Target, a DUF664 domain-containing protein from Streptomycetaceae (possibly one domain of it): MFDGQRTRRVLVGDERATLTSVLQWQRDTLMMTEFHVDDVDVAGSFKIWEDTCVRSRAVVDAAGSLDVTGSYDGQTYSLHYVLTHMIEEYARHNGHADLLREAIDGTTGE
Binder, the 73-residue starting design: MIKEFKELKKLKDKLYEKLLKSKKKSKSYYVNIISSIYLAIEYQYLLYKIFGIEDFSEYLKKFKKILKKLIKE

Structure prediction before any mutation:
Amino acid sequence: MFDGQRTRRVLVGDERATLTSVLQWQRDTLMMTEFHVDDVDVAGSFKIWEDTCVRSRAVVDAAGSLDVTGSYDGQTYSLHYVLTHMIEEYARHNGHADLLREAIDGTTGE
Amino acid sequence: MIKEFKELKKLKDKLYEKLLKSKKKSKSYYVNIISSIYLAIEYQYLLYKIFGIEDFSEYLKKFKKILKKLIKE
């Protein structure tokens, strides 16, 4: 595993630097699985995902504060909640990927 | 959770079920990768829906097309 290929996590910093660096580390973890892909449609889905990540970072960068809120489906969310939840979901699914890979070929990606 | 993802989730589950019957390691690996991509996009879509001004539906259409193709293989 090449940990140096992922964006470094900010261990001491403000909330924005902390949350965005951890989220990017999770995205980079998912990206590292692309090295094992030899299918044009899977590679295409990674390209679409990368483009959505660029757009997502632009939205976060444009926000003046992580305390900004918005509404979806009758529920109000803060930006820092959304970032935290995204980190949770990436971590869960990257963990499932690691377990599946280990079960198939014995490789650990931790 | 996000109703725009309802069809995507069905397609993902269908593809996963099909590929679980395969003994090829690469197919199981693709299912896991594709599942991770869809969930990541689902939560990025929430960010766009709440705070963004862009229409995310074209990304959803592209993913649905890819999943439908993989299901047919």

The site on the target is mostly helical, with a strand region alongside. Greasy residues such as Val59, Val68, Leu79 and Val82 sit among charged ones: Arg27, Arg55 and Arg101, and Asp41, Glu89 and Asp105. The binder is a bundle of three helices, and its middle one, helix 2, makes most of the contacts. Everything here, structures and outcomes alike, is a computed prediction; no assay result is reported. Each mutant is compared with the best design so far, which at first is the starting design.

Is it correct to say that the mutant with lysine in place of Phe51, near the end of the binder's helix 2, outperforms the best design so far in binding the target?

Prediction: Incorrect; it falls far behind. Phe51 packs against the target's Val68, Thr69 and Leu79. The model gives no reliable placement for Lys51, so its own contacts are unknown. A likely reason is that a charged side chain suits this greasy patch poorly. The starting design stays the reference.

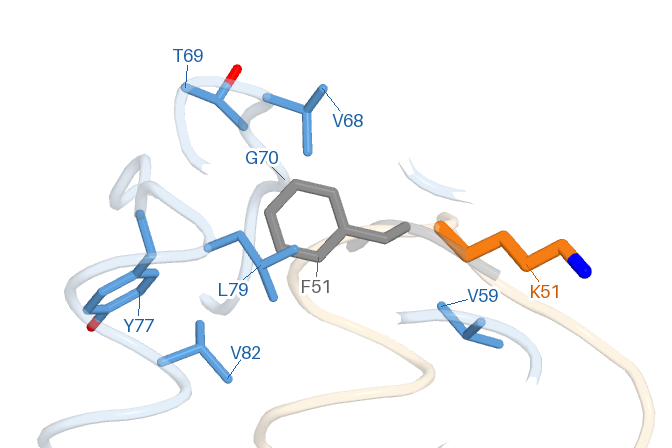
Close-up of lysine in place of Phe51 near target residues Val68, Thr69 and Leu79, with the old side chain gray, the new one orange and the target blue. These views use one predicted model apiece and draw its polar contacts as dashes; only those that persist from model to model count as bonds in the text.

Would the mutant with glutamine in place of Tyr43, midway along helix 2, bind the target weaker than the best design so far, or stronger?

Prediction: Weaker, most likely. Tyr43 packs on the target's His85, Met86 and Glu89. Gln43 has no dependable modelled position, so the contacts cannot say why the change costs binding. The reference is unchanged.

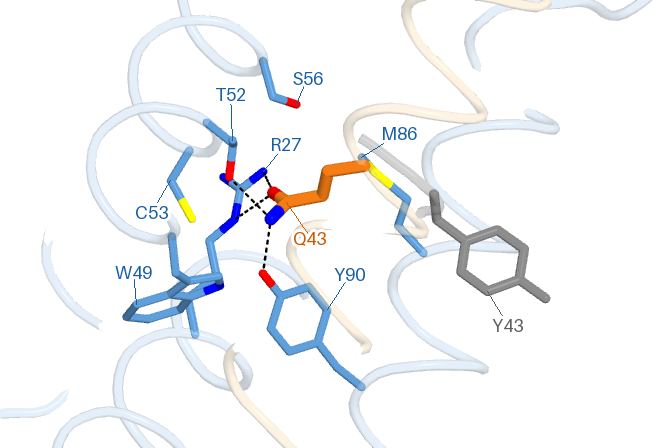
Close-up of glutamine in place of Tyr43, with target residues Arg27, Ser56, Met86 and Tyr90 among those drawn.

Do aspartate in place of Leu47 (helix 2) and isoleucine in place of Phe63 (helix 3), made together, make this binder a better binder?

Prediction: No, a worse one. Leu47 rests on the target's Ser56, Val59 and Val82, and Phe63 on Ser45 and Ile48. Neither replacement is placed with confidence. Putting a negative charge beside Val59 and Val82 probably hurts, but the pair was not separated. The starting design remains the best.

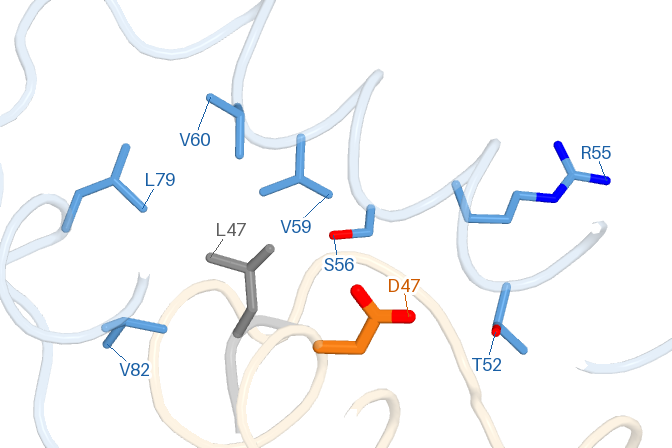
Close-up of aspartate in place of Leu47, the mutant laid onto the earlier design's pose, near target residues Ser56, Val59 and Val82.

I'm deciding whether to order the mutant with isoleucine in place of Leu39 and valine in place of Ala40, neighbours in helix 2. Does it bind the target better or worse than the best design so far?

Prediction: Worse; binding drops. Leu39 packs on the target's His93 and Ala40 on Tyr90, and neither new side chain keeps a lasting contact. Both changes alter only the size or shape of greasy side chains, so fit is the probable issue, though which one matters is unclear. Neither is kept.

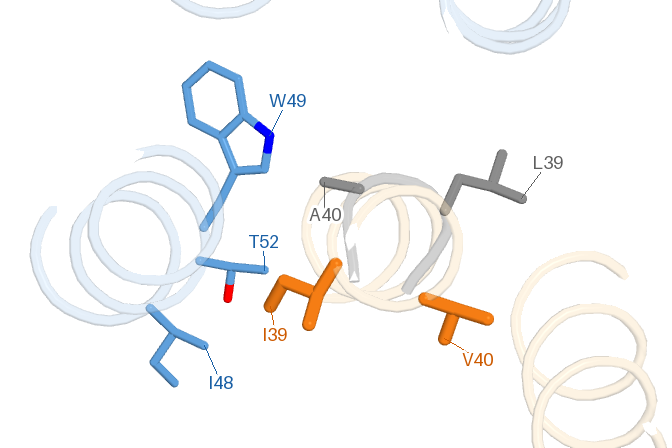
Close-up of isoleucine in place of Leu39 and valine in place of Ala40, the old binder laid onto the new pose, with target residues Ile48, Trp49 and Thr52.

Comment on whether glutamate in place of Phe51 favours or disfavours binding to the target.

Prediction: It disfavours binding. Phe51's contacts with the target's Val68, Thr69 and Leu79 give way to a single one, with Val59. As with lysine here, the likely problem is charge against a greasy surface. The binder's Lys49, Tyr59 and Phe63 also lose contacts. The best design so far stands.

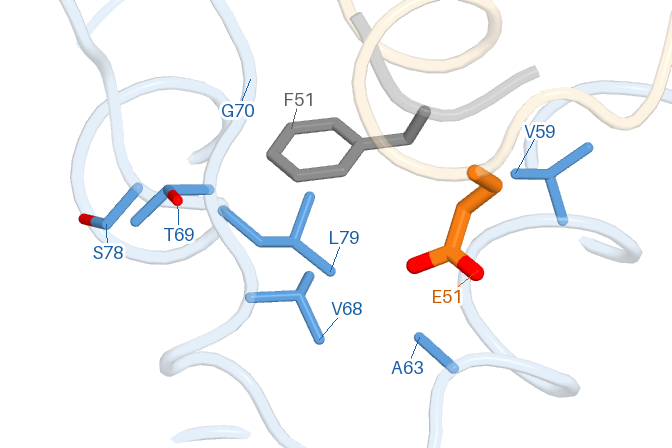
Close-up of glutamate in place of Phe51, with target residues Val59, Val68, Thr69 and Leu79 among those drawn.

Should leucine in place of Lys25 (the loop before helix 2) together with methionine in place of Lys49 (helix 2) be avoided?

Prediction: Yes, binding drops. Locally little looks wrong: Leu25 gains packing on the target's Ala103 and Ile104, and Met49 still packs on Tyr72, as Lys49 did. Farther off, the binder's Phe63 loses Ile48 and Ile66 loses Asp41. The contacts do not clearly explain the result, and both changes are dropped.

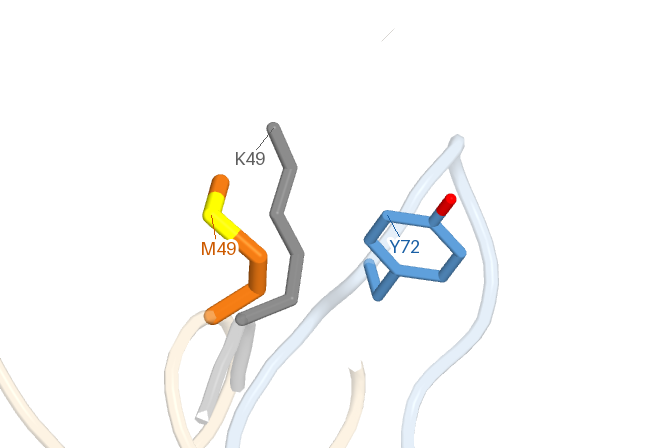
Close-up of methionine in place of Lys49 beside target residue Tyr72.

Is it correct to say that the mutant with proline in place of Asn32, in the first turns of helix 2, outperforms the best design so far?

Prediction: Correct; it outperforms the reference. Asn32 packs on the target's Leu100, whereas Pro32 packs on Leu30, Thr33 and Arg101. The whole binder shifts, and its Ser28 gains a hydrogen bond to Asp105, while Phe63 and Ile66 in helix 3 lose contacts. Exchanging a polar side chain for a compact greasy one plausibly helps. Pro32 is carried forward.

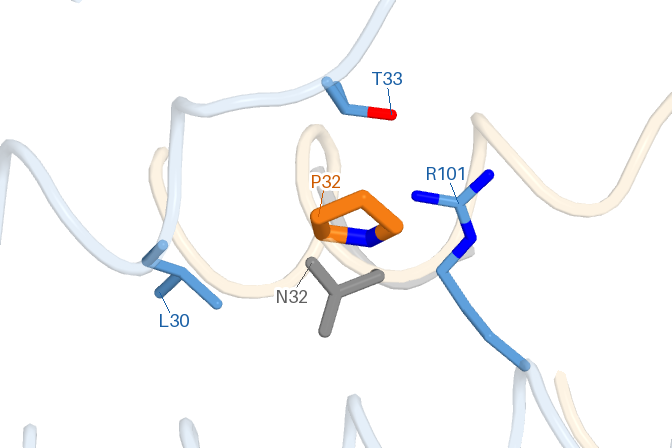
Close-up of proline in place of Asn32, the old binder laid onto the new pose, with target residues Leu30, Thr33 and Arg101.

Would the mutant with glutamine in place of Pro32 and valine in place of Ala40 bind the target weaker than the best design so far, or stronger?

Prediction: Weaker, most likely. Gln32 hydrogen-bonds to the target's His93 and His96, but the contacts with Leu30, Thr33 and Arg101 go, as does Ser28's hydrogen bond to Asp105. Val40 swaps Thr52 for Tyr90. Perhaps the new polar contacts do not repay the lost packing, though two changes are mixed here. Pro32 and Ala40 stay.

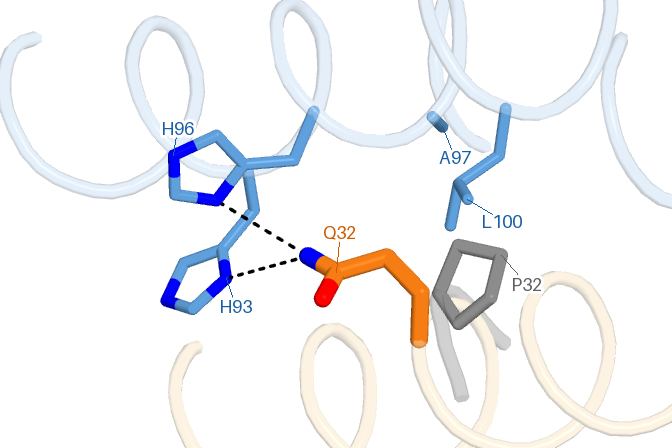
Close-up of glutamine in place of Pro32, the old binder laid onto the new pose, with target residues His93, His96, Ala97 and Leu100.

Do valine in place of Ala40 and aspartate in place of Glu42, both in helix 2, make this binder a better binder?

Prediction: No, a worse one. Glu42 hydrogen-bonds to the target's His85 and packs on Met86, despite lying near the like-charged Glu89. Asp42 holds no steady contact, perhaps because it is shorter. Val40 loses Thr52, and the binder shifts, costing Tyr29 its hydrogen bond to Asp39. The blame cannot be divided, and the best design so far is unchanged.

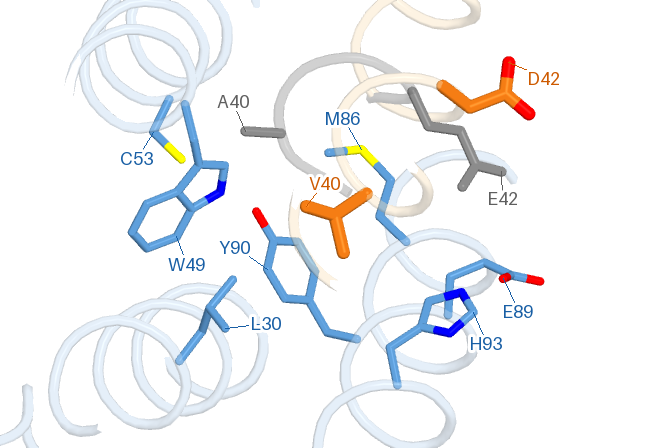
Close-up of aspartate in place of Glu42 and valine in place of Ala40, with target residues Trp49, Met86, Glu89 and Tyr90 among those drawn.

I'm deciding whether to order the mutant with leucine in place of Glu4 (helix 1) and glutamate in place of Pro32. Does it bind better or worse than the best design so far?

Prediction: Worse; binding drops. Glu4 has only a marginal contact with the target's Tyr72, and Leu4 has none that lasts. Glu32 moves to His96 and Leu100, leaving Leu30, Thr33 and Arg101. Losing proline's greasy packing is the likelier cost, but the two changes are not isolated. Pro32 stays.

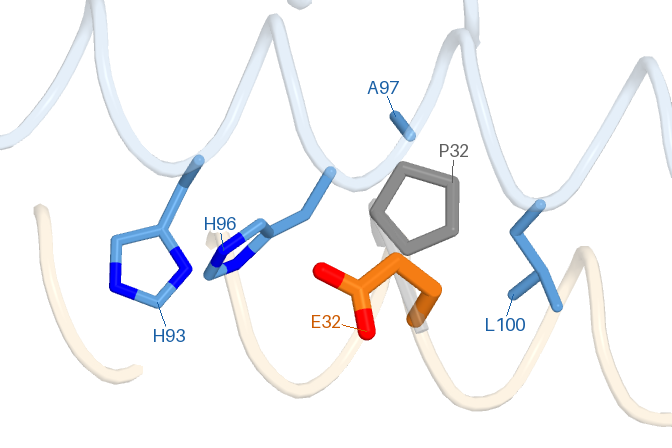
Close-up of glutamate in place of Pro32, the old binder laid onto the new pose, with target residues His93, His96, Ala97 and Leu100.

Comment on whether methionine in place of Leu39 favours or disfavours binding to the target.

Prediction: It disfavours binding. In the shifted binder, Leu39 packs on the target's Met86, Glu89, Tyr90 and His93; Met39 keeps all but Met86. Nearby, Glu42 loses its hydrogen bond to His85. Both side chains are greasy and similar in size, so the contacts explain the drop only in part. Leu39 is retained.

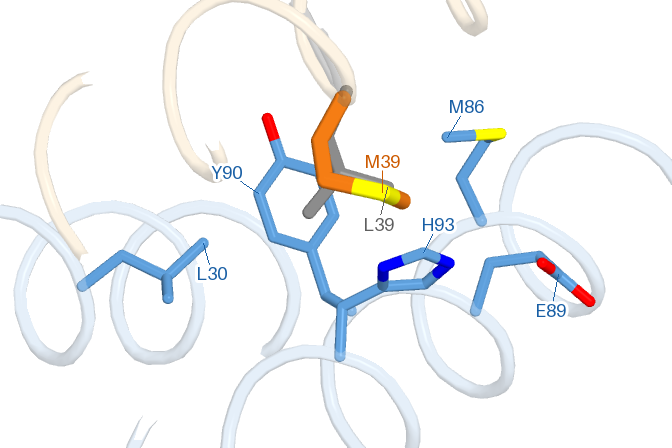
Close-up of methionine in place of Leu39, with target residues Leu30, Met86, Glu89, Tyr90 and His93.

Should arginine in place of Lys25 and lysine in place of Pro32 be avoided?

Prediction: Yes, binding drops by a large margin. Lys25 packs on the target's Asp105, while Arg25 merely grazes Thr108. Lys32 finds no stable partner in place of Leu30, Thr33 and Arg101. A positive charge is probably unwelcome near Arg101, though the change at position 25 may contribute. Both are discarded.

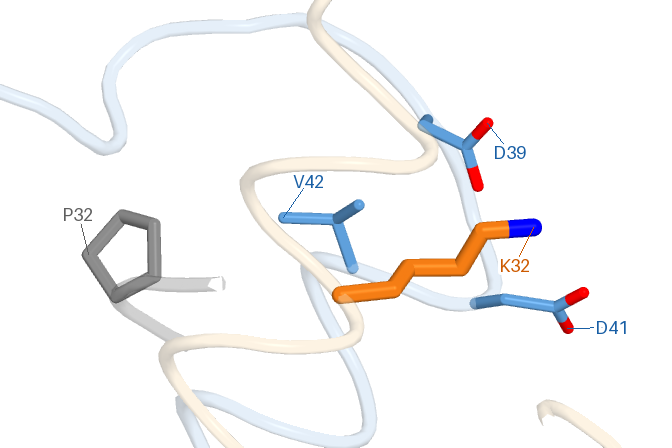
Close-up of lysine in place of Pro32, the old binder laid onto the new pose, with target residues Asp39, Asp41 and Val42.

Is it correct to say that the mutant with leucine in place of Ile33 and glutamate in place of Tyr43, both in helix 2, outperforms the best design so far?

Prediction: Correct; it outperforms the reference. Leu33 keeps the target's Phe35 and Val42 and adds Leu30 and Ser45. Tyr43 packs on Leu23, Ser56, Val82 and Met86; Glu43 keeps Ser56 and Met86 and forms a salt bridge with Arg27. That pairing of opposite charges is a plausible gain, but the two changes share the credit. Both join Pro32 in the best design so far.

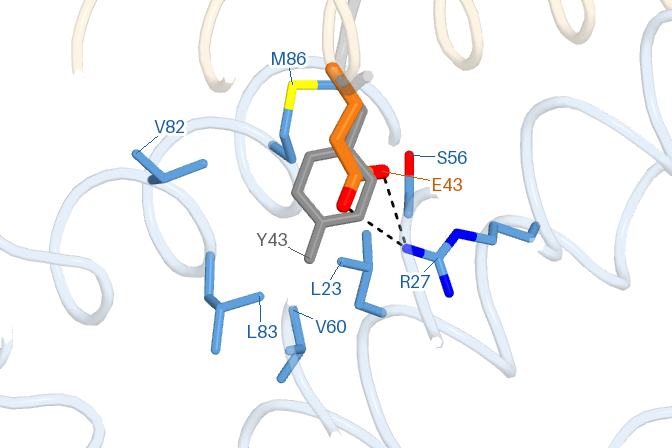
Close-up of glutamate in place of Tyr43, with target residues Leu23, Arg27, Ser56 and Met86 among those drawn.

Would the mutant with arginine in place of Glu43 and leucine in place of Ile50, near the end of helix 2, bind the target weaker than the best design so far, or stronger?

Prediction: Weaker, most likely. Arg43 gives up the salt bridge with the target's Arg27, which now carries the same charge, and pairs with Glu89 and His85 instead. Leu50 still packs on Gly70 and Tyr77 but loses a backbone hydrogen bond with Ser71. The binder shifts too. The charge reversal is a reasonable suspect, not an isolated one. Glu43 and Ile50 stay.

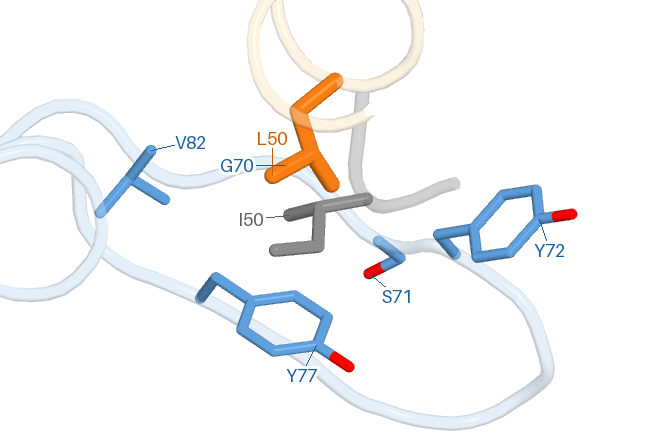
Close-up of leucine in place of Ile50, with target residues Gly70, Ser71, Tyr72, Tyr77 and Val82.

Do asparagine in place of Gln44 and isoleucine in place of Leu46, both in helix 2, make this binder a better binder?

Prediction: Yes, they do. Gln44 packs on the target's Thr52 and hydrogen-bonds to Ser56. Asn44 keeps the packing and hydrogen-bonds to Thr52's backbone and to Arg55. Ile46 trades His85 for Met86. The shorter amide may suit its spot better, but the changes are not separated. Both are carried forward.

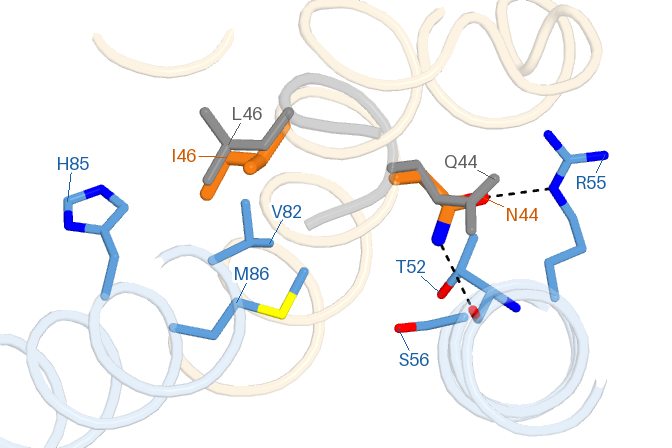
Close-up of asparagine in place of Gln44 and isoleucine in place of Leu46, with target residues Thr52, Arg55, Ser56, His85 and Met86 among those drawn.

I'm deciding whether to order the mutant with isoleucine in place of Val31 and tyrosine in place of Glu42, both in helix 2. Does it bind better or worse than the best design so far?

Prediction: Worse; binding drops. Ile31 keeps the target's Ala97 and Leu100 and adds Ile104. Tyr42 leaves Glu89 for His85 and Met86, yet the neighbouring Glu43 and Asn44 lose hydrogen bonds to Ser56 and Arg55. The bulk of tyrosine may disturb them. Neither change is kept.

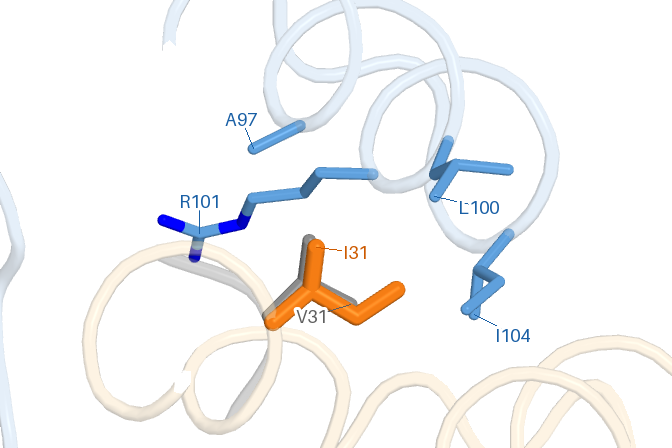
Close-up of isoleucine in place of Val31, with target residues Ala97, Leu100, Arg101 and Ile104.

Comment on whether isoleucine in place of Val31 with arginine in place of Lys69 (helix 3) favours or disfavours binding to the target.

Prediction: It does neither; binding is about the same. Ile31 packs on the target's Ala97 and Leu100 just as Val31 does, and Arg69 keeps the salt bridge with Asp41. Both changes preserve the chemistry, which fits a neutral result. The best design so far stays as it is.

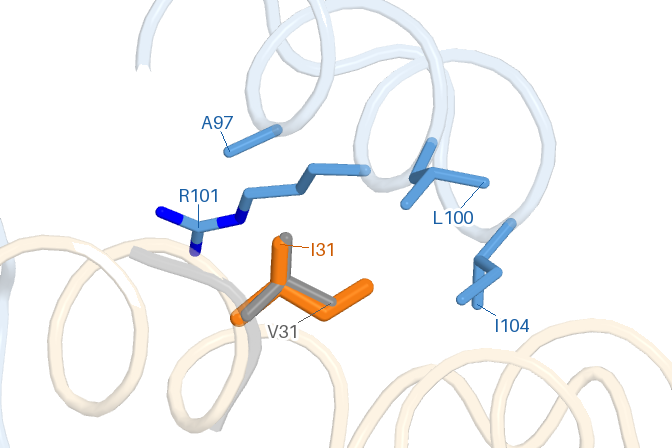
Close-up of isoleucine in place of Val31, here made alongside arginine in place of Lys69, with target residues Ala97, Leu100, Arg101 and Ile104.

Should phenylalanine in place of Leu19 (helix 1) and aspartate in place of Glu43 be avoided?

Prediction: Yes, binding drops. Leu19 hardly meets the target, and Phe19 makes no steady contact. Asp43 loses the salt bridge with Arg27 and the hydrogen bonds to Ser56 and Tyr90, and sits near the like-charged Glu89. The shorter acid probably reaches Arg27 less well, though the binder also shifts and the changes come as a pair. Glu43 stays.

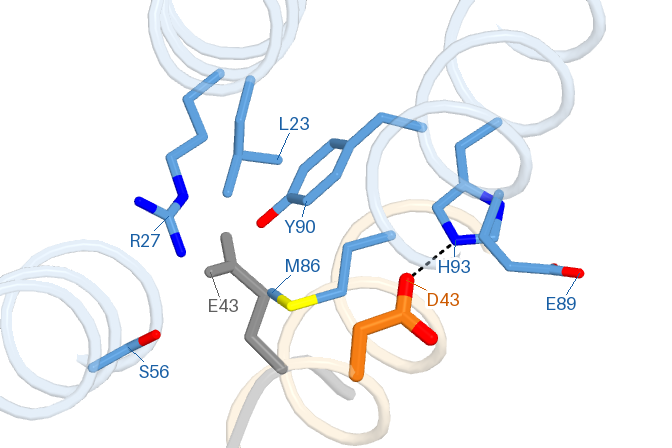
Close-up of aspartate in place of Glu43, with target residues Arg27, Ser56, Met86, Glu89 and Tyr90 among those drawn.

Is it correct to say that the mutant with isoleucine in place of Ser36, in helix 2, outperforms the best design so far?

Prediction: Incorrect; it does far worse. Ser36 packs only on the target's Leu30, while Ile36 adds Ser45, Phe46 and Trp49. Yet Ser28 loses Ile104, Pro32 loses Arg101 and Ile37 loses Ser45. The larger side chain may crowd a tight spot, so more contact here does not mean better predicted binding. Ser36 stays.

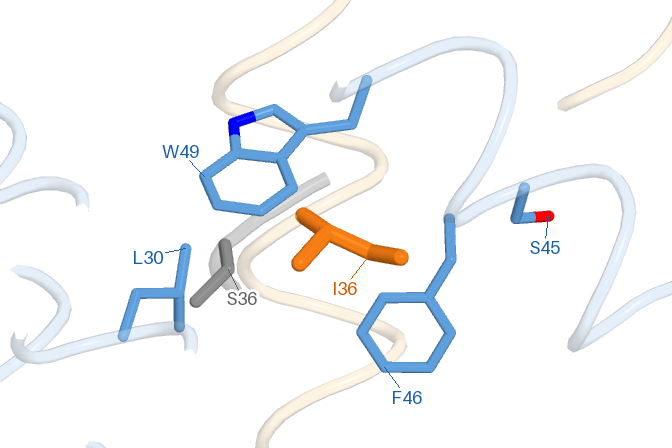
Close-up of isoleucine in place of Ser36, with target residues Leu30, Ser45, Phe46 and Trp49.

The best design overall carries Pro32, Leu33, Glu43, Asn44 and Ile46, and is predicted to bind far better than the starting design.

Binder, the best design: MIKEFKELKKLKDKLYEKLLKSKKKSKSYYVPLISSIYLAIEENYILYKIFGIEDFSEYLKKFKKILKKLIKE

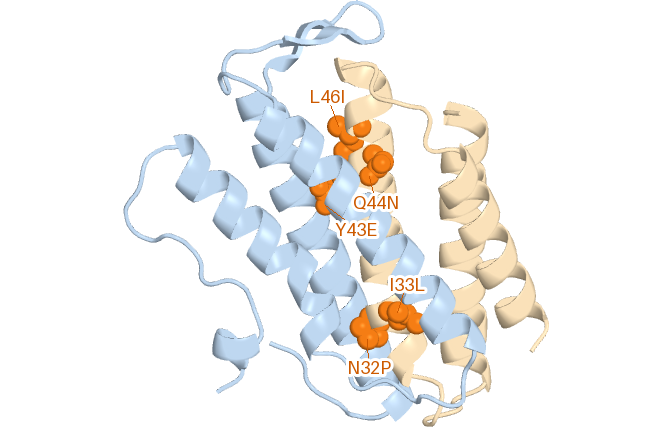
The whole complex, with the target pale blue, the binder pale orange and the side chains that differ from the start shown as orange spheres.

What does this target want from a binder? The predictions favor a helix 2 that matches each stretch of the site in turn. At position 51, facing Val68, Thr69 and Leu79, they favor a greasy aromatic; both charges tried there lose. At position 32, near Leu30 and Arg101, they favor proline over asparagine, and glutamine, glutamate and lysine all fare worse, though each came with another change. At position 43, glutamate facing Arg27 looks best, with aspartate and arginine both worse in paired mutants. At position 44, asparagine near Thr52 and Arg55 is favored, with its share of the credit unsettled.

Leucine at position 39 is worth keeping, since methionine alone lowers predicted binding. Small side chains seem to belong at positions 36 and 40: isoleucine at 36 is strongly disfavored, and valine at 40 appears only in losing combinations. Glutamate at 42 also looks worth keeping, on similarly mixed evidence. Position 31 tolerates valine or isoleucine, and position 69 a positive charge opposite Asp41. The things to avoid are charge on the greasy patch, bulk where helix 2 sits close, and trusting a new contact without checking what is lost elsewhere.